# Fitting a nanobody to a RelE/ParE family toxin

A surface that mixes greasy side chains, charges and exposed backbone poses a chemical problem: a binder must cover the nonpolar parts without leaving polar groups stripped of water and short of a partner. Here that surface spans helices, a loop and a strand of a type II toxin-antitoxin system RelE/ParE family toxin from the Parcubacteria group. All structures and outcomes below come from computation, and none has been measured.

Target sequence, possibly one domain of the protein: MIHYSIHFTKRSEDDAVRLDSSILKRISVAIETKLSVDPVRFGKPLGYSLRYVRTLRIGDWRVLYQISRTTVIILTIRHRREGYGDLS

Starting binder, a 124-residue nanobody: QVKLEESGGGSVQTGGSLRLTCAASGRVSNLLAMGWFRQAPGKEREFVSGINLDDGSAGYADSVKGRFTISRDNAKNTVDLQMNSLKPEDTAIYYCAARFLLTISRDPSEYQYWGQGTQVTVSS

Co-folded model of the target and the binder:
Amino acid sequence: MIHYSIHFTKRSEDDAVRLDSSILKRISVAIETKLSVDPVRFGKPLGYSLRYVRTLRIGDWRVLYQISRTTVIILTIRHRREGYGDLS
Amino acid sequence: QVKLEESGGGSVQTGGSLRLTCAASGRVSNLLAMGWFRQAPGKEREFVSGINLDDGSAGYADSVKGRFTISRDNAKNTVDLQMNSLKPEDTAIYYCAARFLLTISRDPSEYQYWGQGTQVTVSS
Repeated sequence: MIHYSIHFTKRSEDDAVRLDSSILKRISVAIETKLSVDPVRFGKPLGYSLRYVRTLRIGDWRVLYQISRTTVIILTIRHRREGYGDLS
Repeated sequence: QVKLEESGGGSVQTGGSLRLTCAASGRVSNLLAMGWFRQAPGKEREFVSGINLDDGSAGYADSVKGRFTISRDNAKNTVDLQMNSLKPEDTAIYYCAARFLLTISRDPSEYQYWGQGTQVTVSS
């Protein structure tokens, strides 16, 4: 079984610091059980203009990430109401 | 921002004990795991011990099991490493690290924050 290491960008670190603690714990469990194990299976490509960016849904929250070899790079953690305009 | 500061390092004879403390300050409420790594001259940084800050469960490198105990104090935002039965091969710079995931990783690249390190020297 391949294990993917999880890296946070400065932006996603800032996002994580600002989250409610209970929300971050739920997101942590999802990252460890899904993205560390099979980040292709559990997330979806985001769209044409944001190639190579994938999203994992956890309730009303989205984890945006990229896969590089055996590393998952967490780009941002955002609420579903936020758009993706600041990423393009 | 999060700042990690190690204390408690020093020199001790073989068989002695030291207690390291890592104090976390700043926006620390969302740190989910912390750990200790060490680096001896000419060697890679290696995992020593870690602790899940939510449930208190701990992990240890095989080389330190039974001799080192990690503990946490969430009220003080500190993590301690009690090091007993020290050996010359325990000589290293010890680094505190912290991450936003609950699992204890042995991979230093998975930790978001690092202290400056504290020297531990164990003489024969």

Numbering runs sequentially along each chain, without an antibody scheme. Each trial alters the binder and is compared with the running best, initially the starting design.

## CDR1 and CDR3 along the helices

Trial 1. How does predicted binding shift, if at all, with p.Arg27His?

Result: It hardly shifts, and the running best stands. In CDR1, Arg27 rests on target Val17, near the like charge of target Arg18. Histidine keeps the Val17 contact and removes the charge pairing, which suggests that any repulsion costs little.

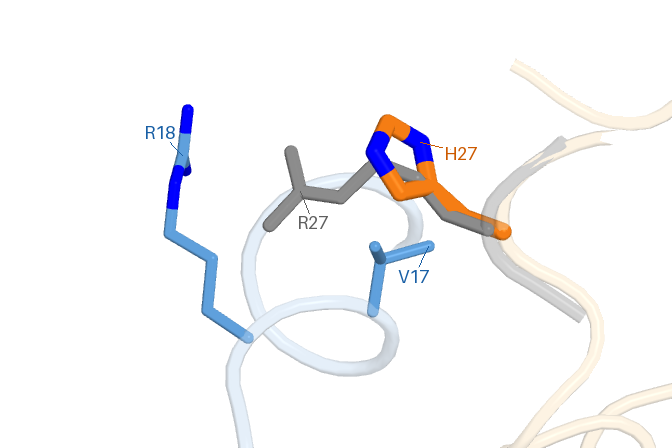
Replacement p.Arg27His beside target Val17 and Arg18, with the old side chain gray, the new one orange and target residues blue. Here and below, any dashes link polar atoms that lie close in one sampled model; the description keeps to bonds found in a majority of the models.

Trial 2. Is predicted binding diminished with p.Thr103Ser?

Result: No, it is enhanced, and this becomes the running best. Thr103 in CDR3 leans on target Glu32 and hydrogen-bonds to it. Serine retains the hydrogen bond and adds one through its backbone. Shedding the methyl group may let the loop settle more favorably against the carboxylate.

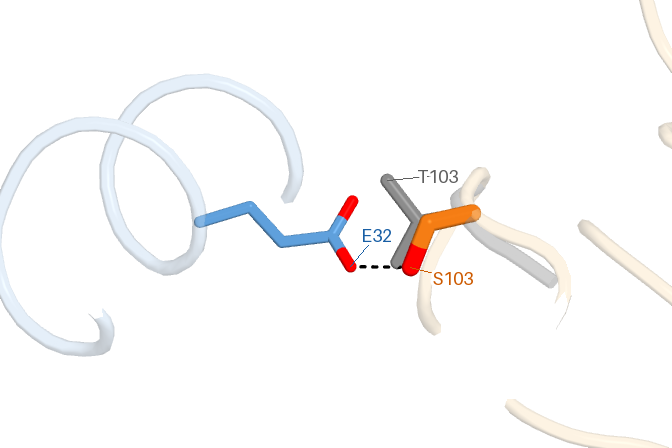
Replacement p.Thr103Ser beside target Glu32.

Trial 3. Which direction does predicted binding move with p.Leu102Pro?

Result: Downward, so leucine stays. The backbone of CDR3 Leu102 hydrogen-bonds to target Ser28 and Glu32, whereas proline only presses against them. Binder Phe100 gains a backbone bond to Ser28, but binder Leu32 and Asp54 lose their packing on the target. Proline's missing amide hydrogen and rigid ring probably disturb the fit.

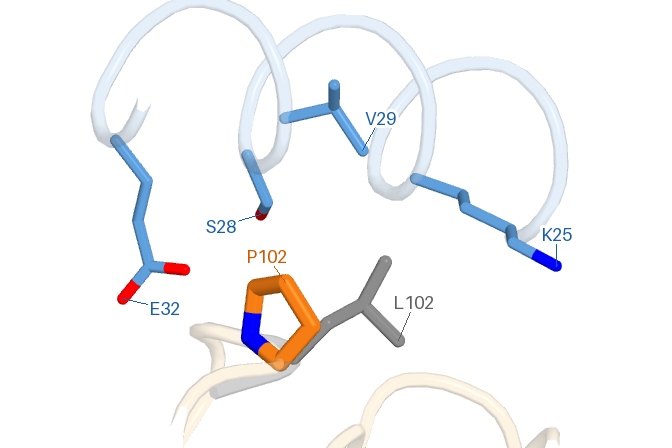
Replacement p.Leu102Pro with target Lys25, Ser28, Val29 and Glu32.

Trial 4. What shift, if any, does p.Asn30Asp bring to predicted binding?

Result: It shifts sharply downward, and asparagine stays. Asn30 in CDR1 hydrogen-bonds to the backbone of target Ala16, Val17 and Leu19 and lies against Ser21 and Leu24. Aspartate keeps only the Leu24 contact, and binder Ser109 loses its bond to target His7. The likely cause is that a carboxylate cannot donate hydrogen bonds and would be repelled by backbone carbonyls.

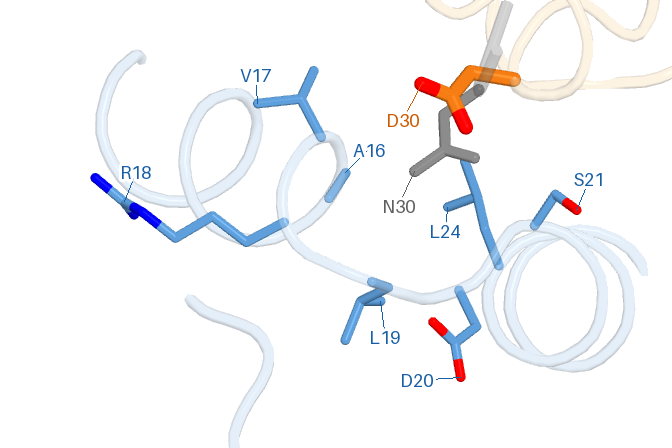
Replacement p.Asn30Asp beside the target stretch from Ala16 to Ser21, and Leu24.

Trial 5. Does p.Asn30Phe diminish predicted binding?

Result: Yes, and it is set aside. Phenylalanine trades the asparagine's contacts for packing on target Val17, which binder Arg27 then loses. Neither replacement at position 30 can donate a side-chain hydrogen bond; the milder loss here may reflect the absence of an unwelcome charge.

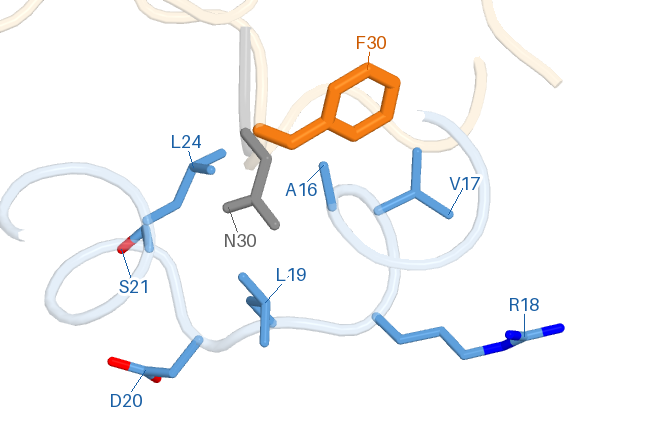
Replacement p.Asn30Phe with target Ala16, Val17, Leu19, Ser21 and Leu24.

Trial 6. Which way does predicted binding move with p.Phe100Ser?

Result: It stays about flat, and phenylalanine remains. This CDR3 ring covers target Phe8, Glu13, Ala16, Val17 and Leu24, while serine reaches only Phe8. Binder Asn30 swaps its bonds to the target backbone for packing on Ala16 and Val17, and binder Ser29 bonds to the Val17 backbone. That rearrangement may compensate, but the contacts do not fully explain the tolerance.

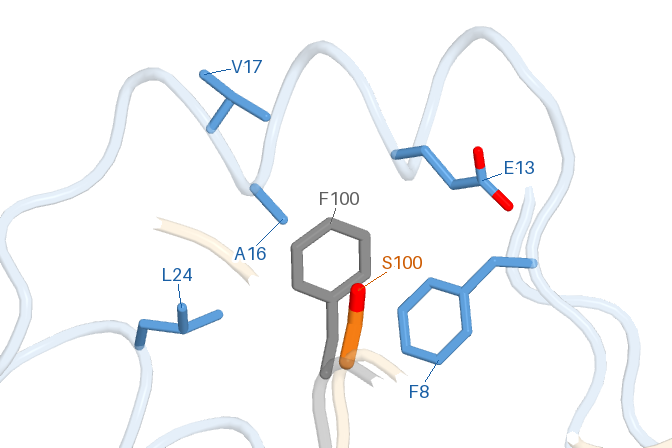
Replacement p.Phe100Ser with target Phe8, Glu13, Ala16, Val17 and Leu24.

## The strand and the neighboring helix

Trial 7. How does predicted binding shift, if at all, with p.Glu110Val?

Result: It shifts downward, so glutamate stays. Glu110 in CDR3 lies against target Ser5 and hydrogen-bonds to the backbone of Ile6. Valine touches target His7 instead, and binder Ser109 loses its bond to that histidine. A short nonpolar side chain apparently cannot replace a polar link to the strand.

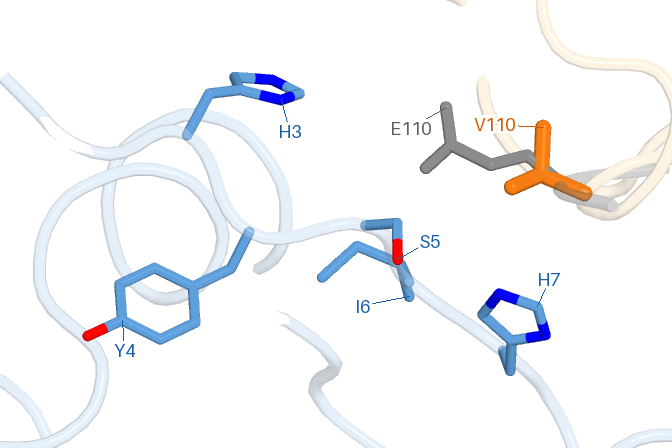
Replacement p.Glu110Val beside target residues His3 to His7.

Trial 8. Is predicted binding diminished with p.Leu32Asn?

Result: No, it is essentially undiminished, and the running best stands. Binder Leu32 in CDR1 sits against target Leu24 and Lys25; asparagine only grazes Lys25 and Ser28. Binder Asp54 stops packing on Lys25, and the backbone bond to Ser28 passes from binder Leu102 to Phe100. The leucine's nonpolar contact seems dispensable.

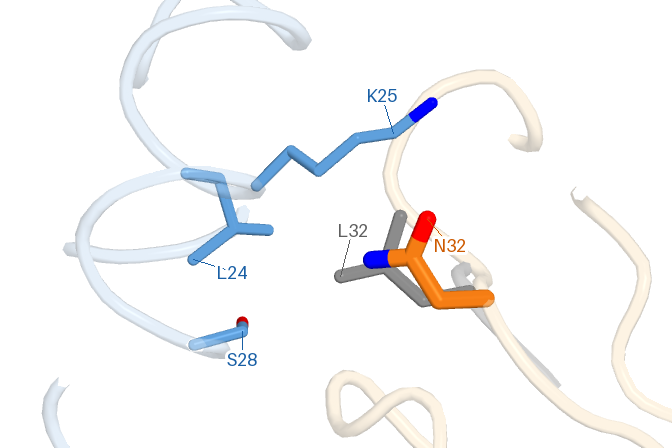
Replacement p.Leu32Asn with target Leu24, Lys25 and Ser28.

Trial 9. In which direction does p.Ser109Asp move predicted binding?

Result: Neither way to speak of, so serine stays. Ser109 in CDR3 hydrogen-bonds to target His7, which aspartate merely brushes. The bond appears to contribute little, perhaps because water can take its place.

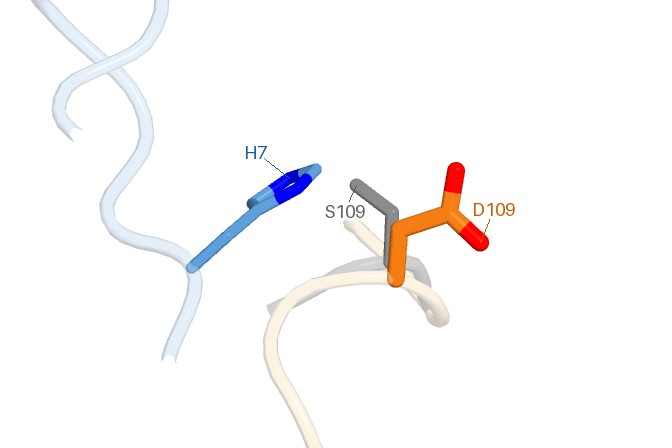
Replacement p.Ser109Asp beside target His7.

Trial 10. Does predicted binding shift with p.Ser109Lys?

Result: Not appreciably, and the running best is unchanged. Lysine also gives up the serine's bond and scarcely reaches target His7. Tolerance of either charge suggests a position largely open to solvent.

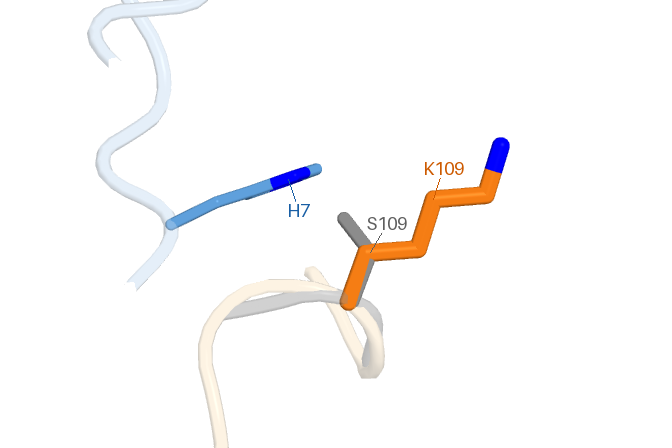
Replacement p.Ser109Lys beside target His7.

## CDR3 between strand and helix

Trial 11. Is predicted binding diminished with p.Leu101Thr?

Result: Yes, greatly, and leucine stays. Leu101 nestles among target Ile6 and Phe8 on the strand and Ser28, Ile31 and Glu32 on the helix. Threonine gains a hydrogen bond to Glu32 but loses both isoleucines. The shorter, more polar side chain probably leaves a hydrophobic pocket underfilled.

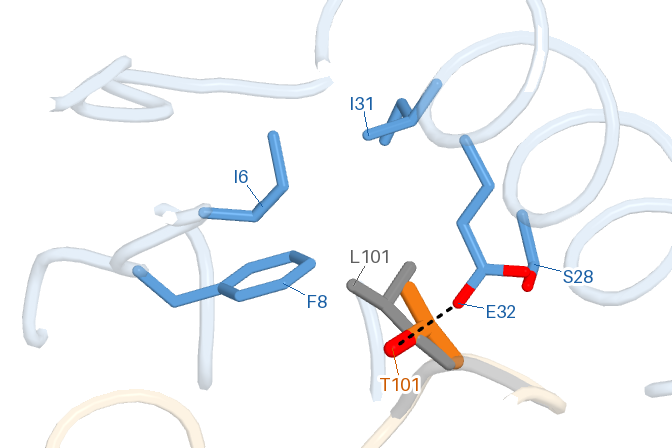
Replacement p.Leu101Thr among target Ile6, Phe8, Ser28, Ile31 and Glu32.

Trial 12. Which direction does predicted binding move with p.Leu102Phe?

Result: Upward, making this the running best. Phenylalanine preserves the leucine's backbone bonds to target Ser28 and Glu32 and adds packing on Lys25, Ser28 and Val29, although binder Asp54 no longer packs on Lys25. Unlike proline, it keeps the amide hydrogen, and its broad ring probably helps by covering more of the helix.

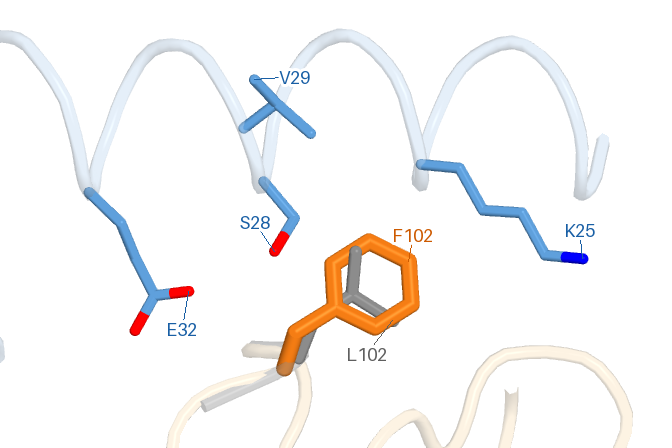
Replacement p.Leu102Phe with target Lys25, Ser28, Val29 and Glu32.

Trial 13. How does predicted binding shift, if at all, with p.Ser105Pro/p.Ser109Gly/p.Gln112Asn?

Result: It shifts upward, and all three CDR3 replacements enter the running best. Position 105 has no lasting target contact before or after. Gly109 gives up the serine's bond to target His7 and only skims Ile6 and His7. Asn112 keeps the glutamine's packing on target Phe8 and Glu13 and adds a hydrogen bond to Glu13.

Elsewhere, binder Arg99 regains the salt bridge to target Glu32 seen in the starting design, binder Asp107 bonds to His7, and binder Glu110 packs on Ile6. Binder Phe102 loses its backbone bond to target Ser28. Proline and glycine may reshape the loop, but no single replacement can be credited.

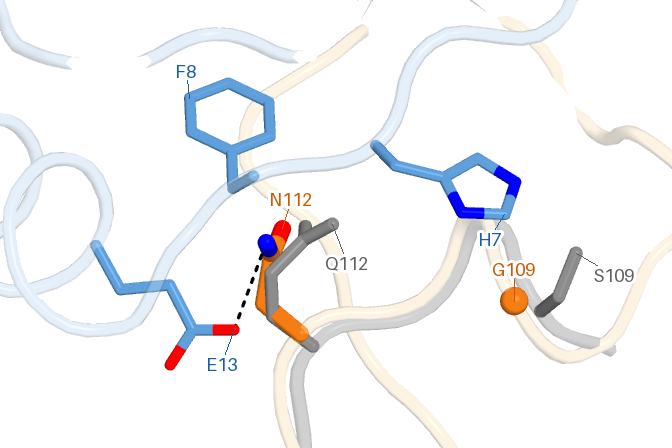
Replacements p.Ser109Gly/p.Gln112Asn with target His7, Phe8 and Glu13.

Trial 14. Does p.Leu101His diminish predicted binding?

Result: Yes, severely, so leucine stays. With histidine the complex cannot be placed reliably, leaving no new contacts to interpret. As with threonine, polarity and a different shape probably suit the pocket around target Ile6, Phe8 and Ile31 poorly.

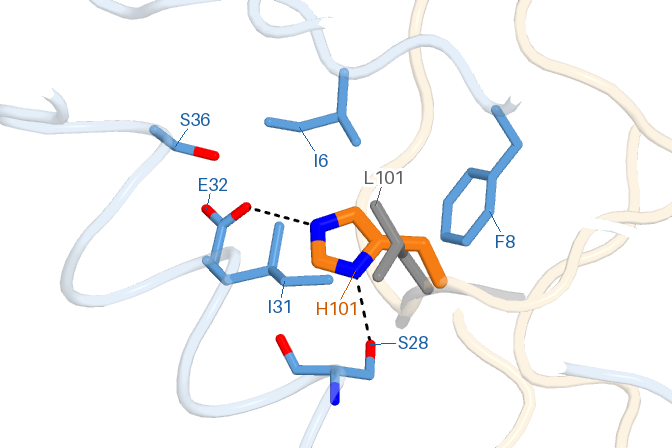
Replacement p.Leu101His with target Ile6, Phe8, Ser28, Ile31, Glu32 and Ser36.

## The flanks of the interface

Trial 15. Which way does predicted binding move with p.Arg27Lys?

Result: It stays about level, and arginine remains. Lysine keeps the contact with target Val17 and hydrogen-bonds to the backbone of Val17 and Arg18, while binder Phe100 gains a backbone bond to target Ser28. These additions bring no evident benefit, perhaps because they only replace bonds to water.

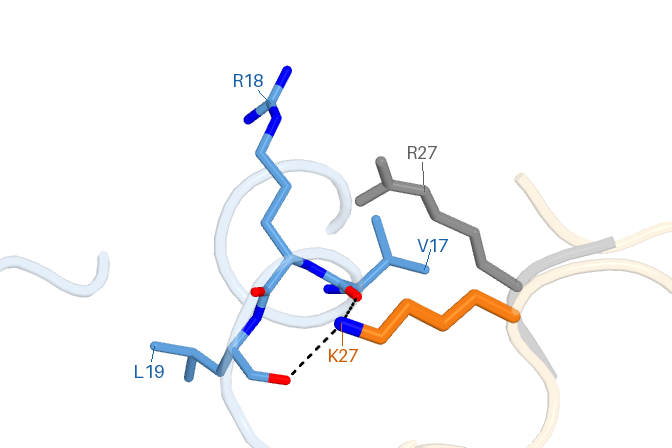
Replacement p.Arg27Lys with target Val17, Arg18 and Leu19.

Trial 16. What shift, if any, does p.Gly109Ala bring to predicted binding?

Result: Hardly any, and glycine stays. Alanine rests on target His7, which glycine only skims, but binder Asp107 loses its bond to His7 and binder Asn112 its contact with target Phe8. The changes may offset each other at this permissive position.

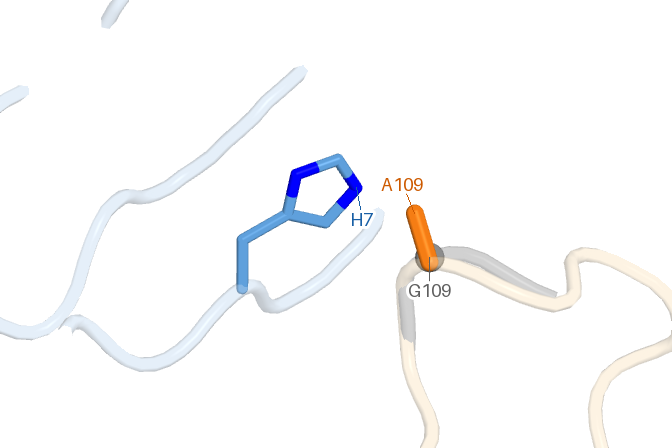
Replacement p.Gly109Ala beside target His7.

## What the target asks of a binder

The best design comes from trial 13 and carries p.Leu102Phe/p.Thr103Ser/p.Ser105Pro/p.Ser109Gly/p.Gln112Asn. It is predicted to bind far better than the starting design, with a confidently modelled interface.

Final sequence: QVKLEESGGGSVQTGGSLRLTCAASGRVSNLLAMGWFRQAPGKEREFVSGINLDDGSAGYADSVKGRFTISRDNAKNTVDLQMNSLKPEDTAIYYCAARFLFSIPRDPGEYNYWGQGTQVTVSS

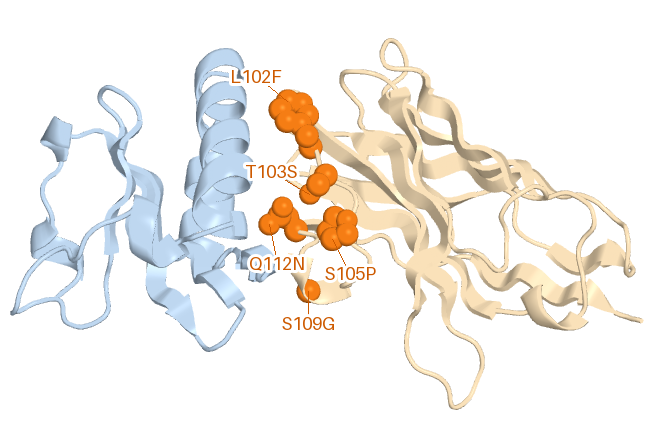
The whole final complex, with the target pale blue, the binder pale orange and side chains that differ from the start shown as orange spheres.

The predictions favor leucine at binder position 101, filling the pocket lined by target Ile6, Phe8 and Ile31, and asparagine at 30, whose neutral amide meets the target backbone at Ala16, Val17 and Leu19. They favor an aromatic ring at 102 over target Lys25, Ser28 and Val29, a small hydroxyl side chain at 103 facing target Glu32, and glutamate at 110 against the strand. Pro105, Gly109 and Asn112 are supported only as a set.

Binder positions 27, 32, 100 and 109 tolerate the replacements tried, so a visible contact need not be an essential one. The predictions argue against polar side chains at 101, an acid or a bulky nonpolar ring at 30, proline at 102 and a short hydrophobic side chain at 110.